The target is a nucleotide modification associated domain-containing protein from Oscillospiraceae.

Target sequence: MVWESKKHVVPRLDYFENQGVMTGSKEFPRVDHMIDEFRYKLETVGESIKGYVWHGPYCYNYCRDNGQIKAEAEFPLTKEGTDEIFHWLEEMYTVMERESRVGN

Starting minibinder sequence: SLNLSDEELAIKLAPAVINAFYGDEESLADAQRDVNKLKKAGVDSKRLDKIWKIAKKKAMKVKNHKSMTPEEALKLAIKIALKAIKAVN

The two are predicted to dock like this:
Amino acid sequence: MVWESKKHVVPRLDYFENQGVMTGSKEFPRVDHMIDEFRYKLETVGESIKGYVWHGPYCYNYCRDNGQIKAEAEFPLTKEGTDEIFHWLEEMYTVMERESRVGN
Amino acid sequence: SLNLSDEELAIKLAPAVINAFYGDEESLADAQRDVNKLKKAGVDSKRLDKIWKIAKKKAMKVKNHKSMTPEEALKLAIKIALKAIKAVN
Repeated sequence: MVWESKKHVVPRLDYFENQGVMTGSKEFPRVDHMIDEFRYKLETVGESIKGYVWHGPYCYNYCRDNGQIKAEAEFPLTKEGTDEIFHWLEEMYTVMERESRVGN
Repeated sequence: SLNLSDEELAIKLAPAVINAFYGDEESLADAQRDVNKLKKAGVDSKRLDKIWKIAKKKAMKVKNHKSMTPEEALKLAIKIALKAIKAVN
């Protein structure tokens, strides 16, 4: 289990229905967050929620411009879609935490 | 408390400076988050706030950030951070 609950990771559906954009992060164990960190962005795009994940510490715009976005995914703009985002983030954190050990 | 040399602090502050090159609300929020993490790690908050105010202002004036390589952006960010640190010393 990567997070204790969805509550502090993924906003409620109405945030996305109001065209909300957010970023979040999670430290990798025993890794200086100024060297590497799990980072994600969620935003509404049309009738979907788009998610992006990358290795920090740089912002989305920097990583997008430099081809450093690890993965993207698209989810339905629904309550169930927000649950799918949470599981996807858990999966990506697990993968990227493993990468932080090898690439450190 | 965390005692960093000026150079070590400049390196640790560089990601926030790079984020501030973009200047949009979201990028600046990410930058501030990184600064706040340094406060939590033990860097003196009052000193860091003064440094960040100067460094952020200089960073937002950079207009050619999209044409820089990652290495160029990092070198400039460290230089900006170091100048801000020296200005506060």

All structures and binding outcomes here are computed predictions, not measurements.

## Candidate 1: Asn19Trp

With Asn19Trp, predicted affinity falls below that of the starting design, which remains the current lead. Asn19, in the binder's first helix, lies against target Cys59 and hydrogen-bonds to its backbone. The tryptophan variant cannot be placed reliably on the target, perhaps because the ring is too large for this site.

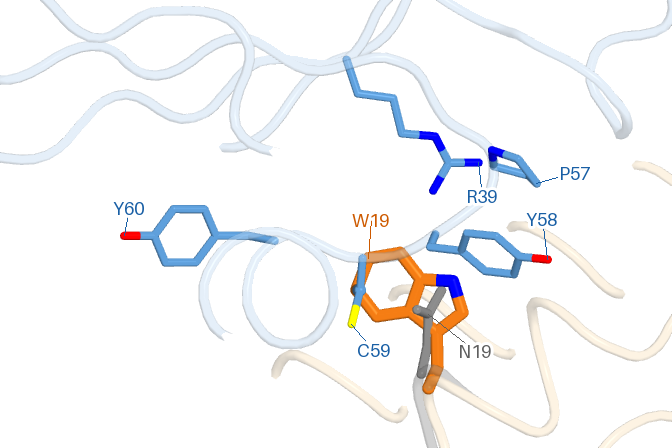
Asn19Trp near target Pro57, Tyr58 and Cys59, with the old side chain gray, the new one orange and target residues blue. Here and below, any dashes link polar atoms that lie close in one sampled model; the description keeps to bonds found in a majority of the models.

## Candidate 2: Pro70Phe

If Pro70Phe goes ahead, it is expected to roughly match the current lead. Pro70, in the fourth helix, only grazes target Tyr62 and Asn66. Phenylalanine rests against target Tyr58 and Tyr62, but the added aromatic contact brings no clear benefit and is not kept.

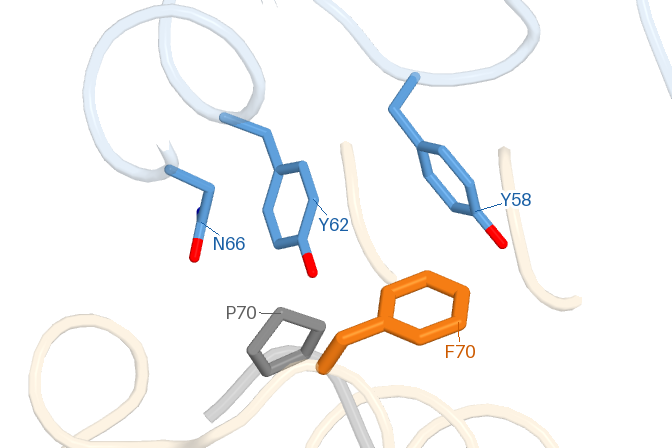
Pro70Phe with target Tyr58, Tyr62 and Asn66.

## Candidate 3: Asp34Asn

The binder with Asp34Asn is a far stronger predicted hit and becomes the current lead. Asp34, in the second helix, forms a salt bridge with target Arg39. Asparagine hydrogen-bonds to that arginine and to the target's Pro57 backbone. Binder Asn19 also reaches that backbone, and binder Asp30 takes over the salt bridge, although binder Lys12 loses its pairing with target Asp32. A neutral amide probably suits the spot because it can donate a hydrogen bond to a backbone carbonyl, which a carboxylate cannot.

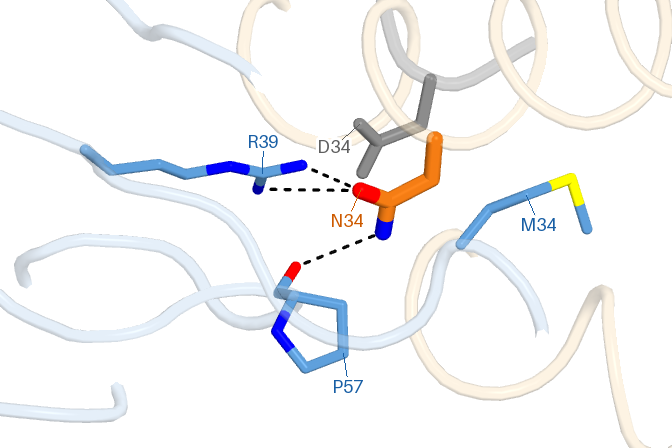
Asp34Asn with target Met34, Arg39 and Pro57.

## Candidate 4: Glu26Gln + Arg33Tyr

The predicted effect of Glu26Gln + Arg33Tyr is weaker binding, so the current lead stays. Gln26 keeps contact with target Val21 and Thr23 but lacks the charge for the salt bridge to target Lys41. Tyr33 trades arginine's hydrogen bonds to target Thr23 for bonds to target Ser25 and Glu37. Either replacement could be responsible.

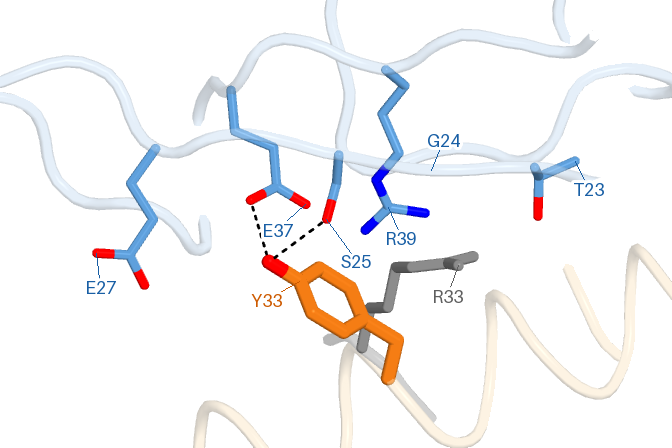
Arg33Tyr with target Thr23, Ser25, Glu37 and Arg39.

## Candidate 5: Ser27Asp + Asp30Glu

Relative to the current lead, Ser27Asp + Asp30Glu is predicted to bind far worse and is dropped. Asp27 keeps the hydrogen bond to target Asn61 but loses serine's contact with target Cys59. Glu30 still meets target Arg39 and Cys59. Elsewhere, binder Lys40 loses a salt bridge to target Glu27. These modest shifts do not readily explain so large a loss.

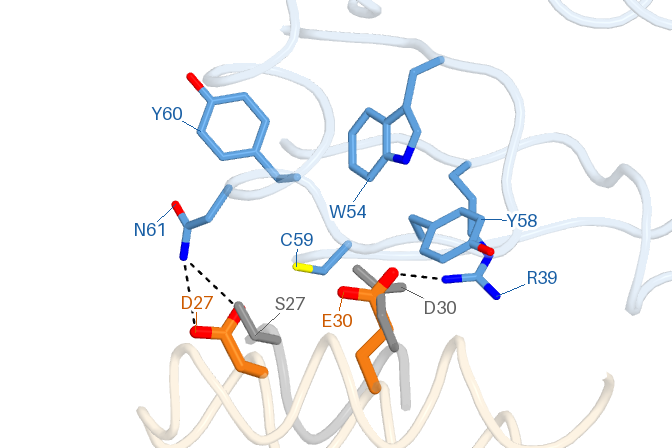
Ser27Asp + Asp30Glu with target Arg39, Cys59 and Asn61.

## Candidate 6: Tyr22Arg + Asp30Gly

Judged against the current lead, the Tyr22Arg + Asp30Gly variant has a far looser predicted hold and is discarded. Tyr22 normally covers target Cys59, Asn61 and Tyr62 and hydrogen-bonds to target Asp65, while Asp30 pairs with target Arg39. No dependable binding arrangement emerges without them. Losing the ring, losing the charge or destabilizing a helix with glycine could each contribute.

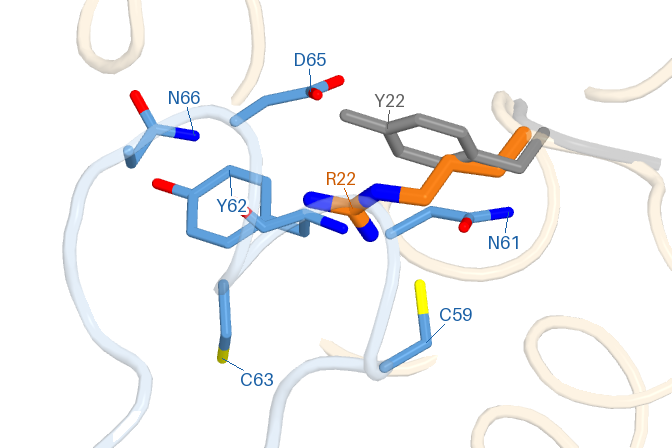
Tyr22Arg, laid onto the earlier design's pose, with target Cys59, Asn61, Tyr62 and Asp65.

## Candidate 7: Glu26Asn + Ala73Leu

Predicted affinity increases following Glu26Asn + Ala73Leu, making this the current lead. Asn26 gives up the salt bridge to target Lys41 and only brushes target Val21. In the fourth helix, Leu73 reaches target Tyr62, where alanine made no lasting contact. Binder Arg33 shifts to pair with target Glu37, while binder Tyr22 and Ser27 lose hydrogen bonds. Leucine's nonpolar contact is a plausible source of the gain, but it is not tested alone.

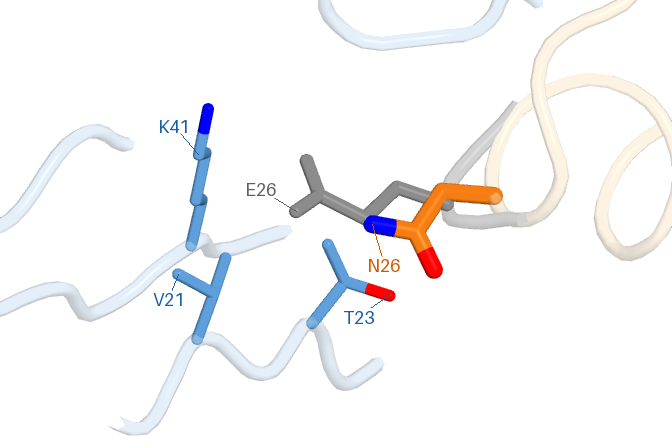
Glu26Asn with target Val21, Thr23 and Lys41.

## Candidate 8: Ser27Gln + Asp30Ser

If Ser27Gln + Asp30Ser goes ahead, the current lead is expected to be much the better binder, so it stays. Gln27 adds hydrogen bonds to the backbone of target Tyr60 and Asn61. Ser30 remains against target Cys59 but cannot form a salt bridge with target Arg39, and binder Arg33 loses its pairing with target Glu37. The new hydrogen bonds may be poor compensation for those charge pairs.

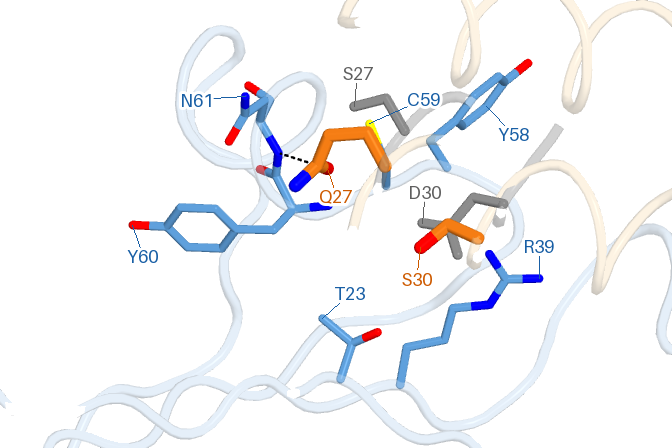
Ser27Gln + Asp30Ser with target Arg39, Cys59, Tyr60 and Asn61.

## Candidate 9: Asp24Glu + Arg33Tyr

The binder with Asp24Glu + Arg33Tyr is a far weaker predicted hit and is set aside. In the loop after the first helix, Glu24 preserves aspartate's hydrogen bond to target Asn61. Tyr33 touches target Ser25 and bonds to the target's Thr23 backbone, but loses the salt bridge to target Glu37. Both candidates carrying Tyr33 fare worse, which suggests a preference for arginine without isolating it.

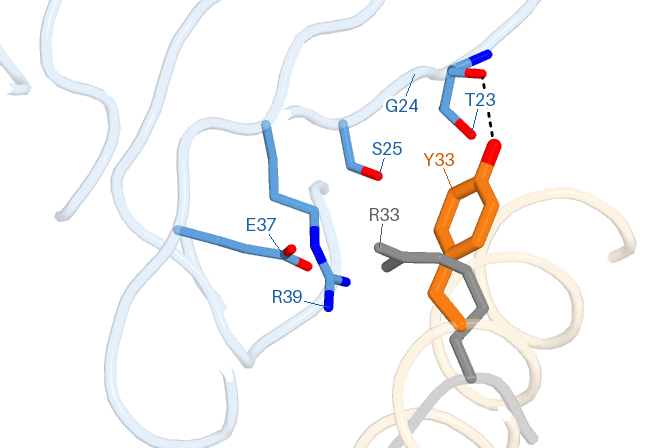
Arg33Tyr with target Thr23, Ser25, Glu37 and Arg39.

## Candidate 10: Asn19Tyr + Ser27Ala

The expected effect of Asn19Tyr + Ser27Ala is much weaker binding, and neither is kept. In the current lead, Asn19 hydrogen-bonds to the backbone of target Pro57 and Cys59, and Ser27 touches that cysteine. The variant finds no convincing position on the target. The echo of Asn19Trp suggests that a large ring cannot stand in for this amide, though Ala27 may contribute.

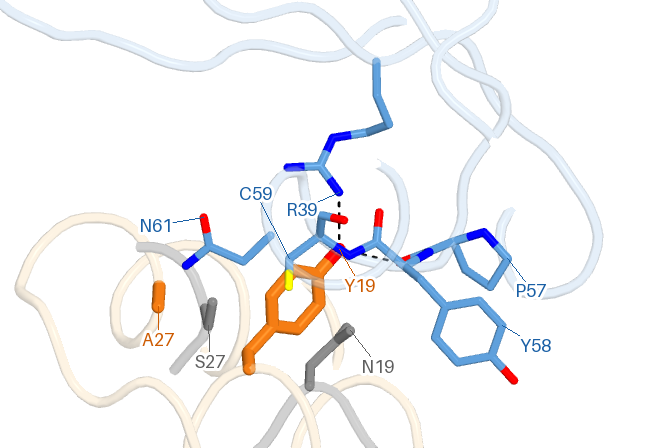
Asn19Tyr + Ser27Ala with target Pro57, Tyr58, Cys59 and Asn61.

## Candidate 11: Ile18Met

Relative to the current lead, Ile18Met is predicted to bind far worse and is dropped. Both side chains sit against target Tyr58 and Tyr62 from the first helix. Elsewhere, binder Asp30 and Arg33 exchange their salt bridges for hydrogen bonds to target Thr23. The longer, flexible methionine may seat the binder differently, although its own contacts do not explain the loss.

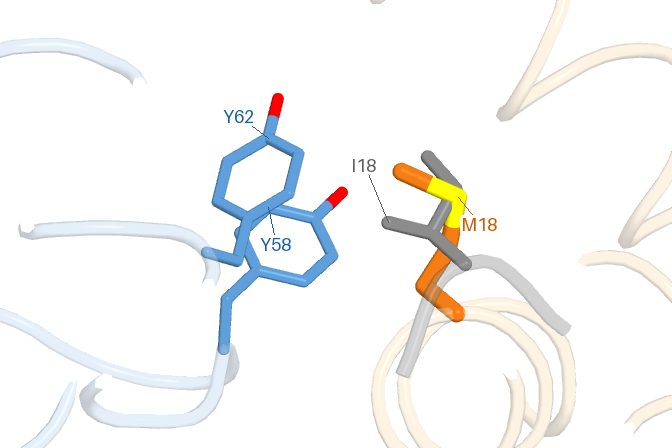
Ile18Met with target Tyr58 and Tyr62.

## Candidate 12: Ile18Tyr + Leu38Met

The modelled hold of the Ile18Tyr + Leu38Met variant is far looser, leaving the current lead in place. Met38 contacts target Met34 as leucine does, but Tyr18 keeps target Tyr62 and loses Tyr58. The binder shifts, with Asn19 losing its bond to target Pro57 and Tyr22 leaving target Cys59. Excess bulk at position 18 is a plausible cause, though not an isolated one.

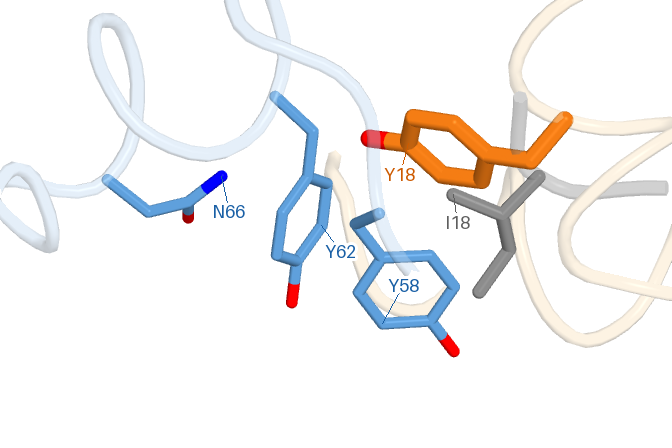
Ile18Tyr with target Tyr58, Tyr62 and Asn66.

## Candidate 13: Asn34Phe

Predicted affinity is about maintained following Asn34Phe, and the current lead keeps asparagine. The hydrogen bond to the target's Pro57 backbone gives way to nonpolar contact with target Met34 and Pro57. Since such different neutral residues both serve, the earlier gain from Asp34Asn may owe more to removing the negative charge than to that particular bond.

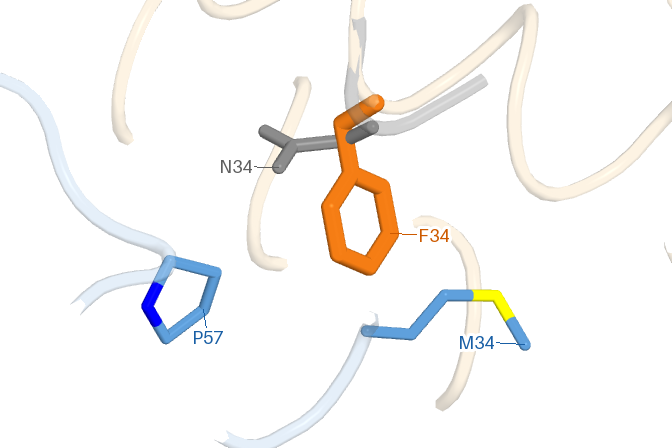
Asn34Phe with target Met34 and Pro57.

## Candidate 14: Pro70Glu

If Pro70Glu goes ahead, it is expected to bind about as well as the current lead, so proline stays. Glutamate retains proline's contact with target Asn66 and adds hydrogen bonds to target Tyr62 and Gln68. With aromatic and acidic replacements both making little difference, this position appears tolerant.

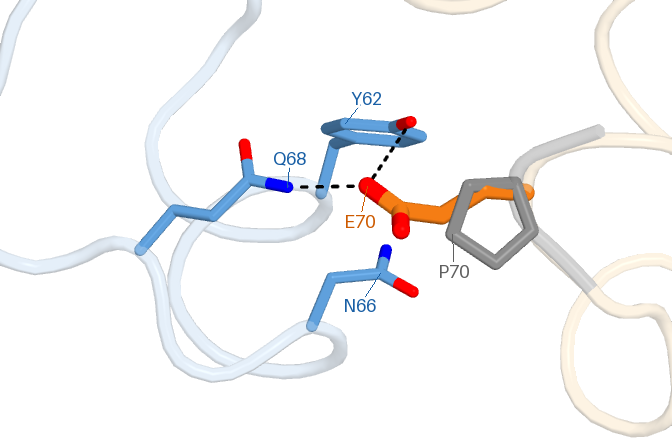
Pro70Glu with target Tyr62, Asn66 and Gln68.

## Candidate 15: Lys66Ile

The binder with Lys66Ile is a weaker predicted hit and is not retained. Lys66, in a binder loop, forms a salt bridge with target Asp65 despite the nearby positive charge of target Arg64. Isoleucine makes no persistent contact, and the salt bridges of binder Asp30 and Arg33 also disappear. Lysine's attraction to the aspartate seems to outweigh the repulsion.

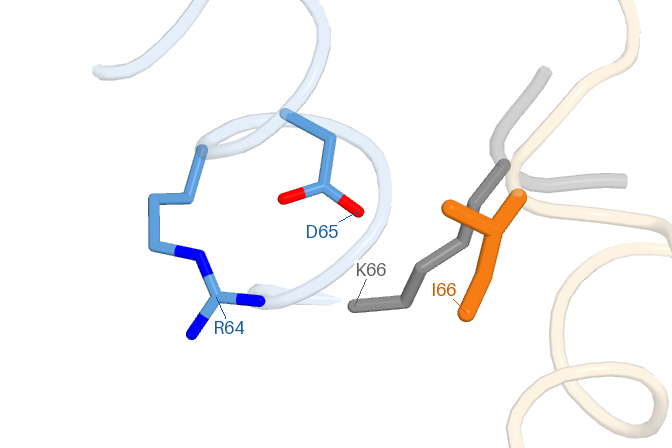
Lys66Ile with target Arg64 and Asp65.

## Candidate 16: Lys12Tyr + Gln32Glu

The computed effect of Lys12Tyr + Gln32Glu is weaker binding, so the current lead stands. Where Lys12 only skims target Met34, tyrosine rests on it and hydrogen-bonds to target Asp32. Binder position 32 stays clear of the target either way. Binder Asp30 and Arg33 again lose their salt bridges, which may offset the local gain.

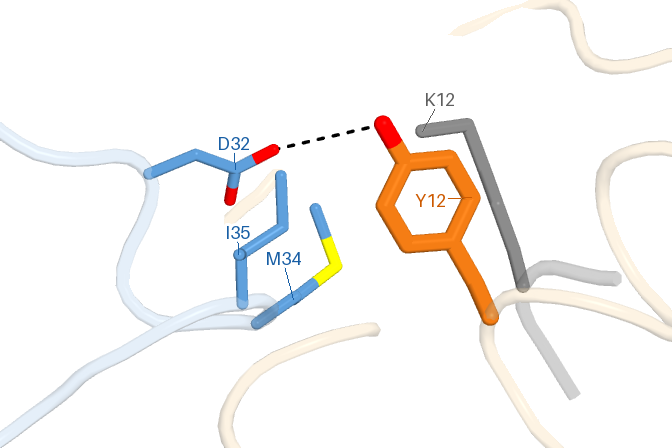
Lys12Tyr with target Asp32, Met34 and Ile35.

## Candidate 17: Ile18Val + Asn26Glu

Relative to the current lead, Ile18Val + Asn26Glu is predicted to bind better and takes its place. The smaller valine keeps contact with target Tyr58 and Tyr62. Glu26 restores the salt bridge to target Lys41 and the contact with target Thr23 that asparagine lacks. Both make chemical sense, but their contributions cannot be separated.

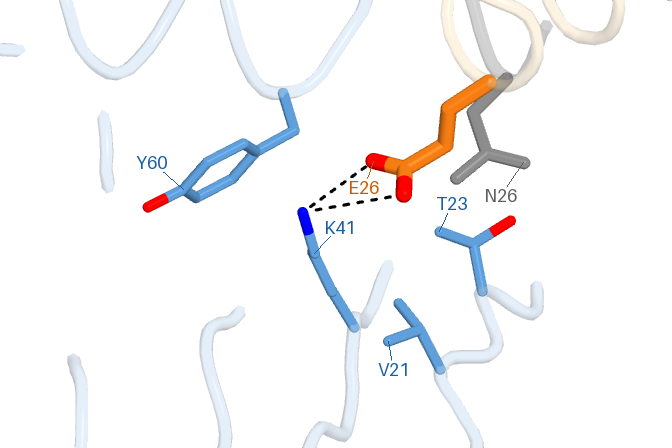
Asn26Glu with target Val21, Thr23 and Lys41.

## Candidate 18: Tyr22Asp + Ala41Glu

Judged against the current lead, the Tyr22Asp + Ala41Glu variant has a looser predicted hold and is dropped. Asp22 hydrogen-bonds to target Asn61 but gives up the ring's broad contact and sits near target Asp65. Glu41, replacing an alanine that grazes target Met34, bonds to target His33 but approaches target Asp32. Both thus bring negative charges together, and binder Asp30 and Arg33 lose their salt bridges as well.

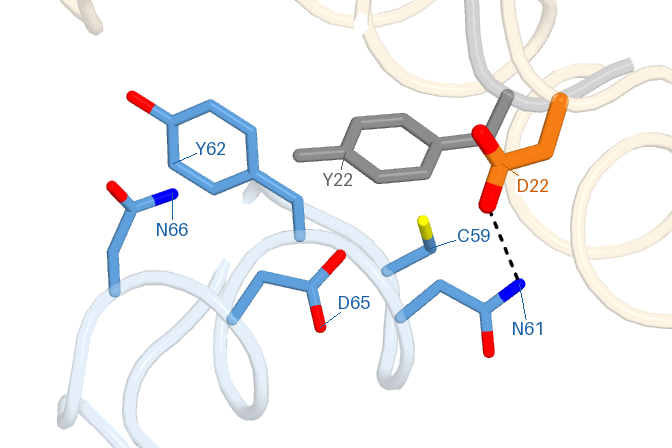
Tyr22Asp with target Cys59, Asn61, Tyr62 and Asp65.

## The final design

Candidate 17 is the best design overall, with a confidently modelled interface and far better predicted binding than the start. It carries Ile18Val + Asp34Asn + Ala73Leu, with position 26 back at its original glutamate.

Final sequence: SLNLSDEELAIKLAPAVVNAFYGDEESLADAQRNVNKLKKAGVDSKRLDKIWKIAKKKAMKVKNHKSMTPEELLKLAIKIALKAIKAVN

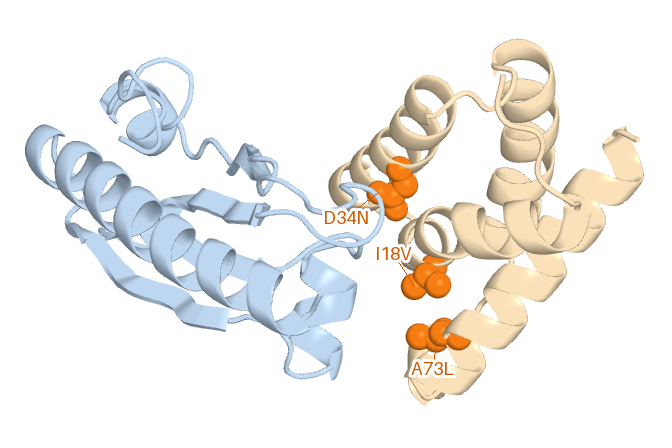
The whole final complex, with the target pale blue, the binder pale orange and side chains that differ from the start as orange spheres.

## What the target wants

The predictions favor a close fit around target Pro57 through Tyr62. On the binder, that means Pro15, a compact branched residue at 18, a backbone-bonding asparagine at 19, tyrosine at 22 and probably leucine at 73. Binder Asp24 bonds to target Asn61, and the small Ser27 sits against target Cys59. Position 34 does best uncharged, while position 70 is permissive.

Around this core, the predictions favor complementary charges: binder Glu26 with target Lys41, Asp30 with target Arg39, Arg33 and Lys37 with target Glu37, and Lys66 with target Asp65. Evidence for most of these comes from contacts or paired replacements.

They disfavor large rings at binder position 19, long or bulky residues at 18, aspartate at 34 and, less certainly, new acids at 22 and 41. Extra local contacts are no guarantee of better predicted binding, especially when salt bridges are lost elsewhere.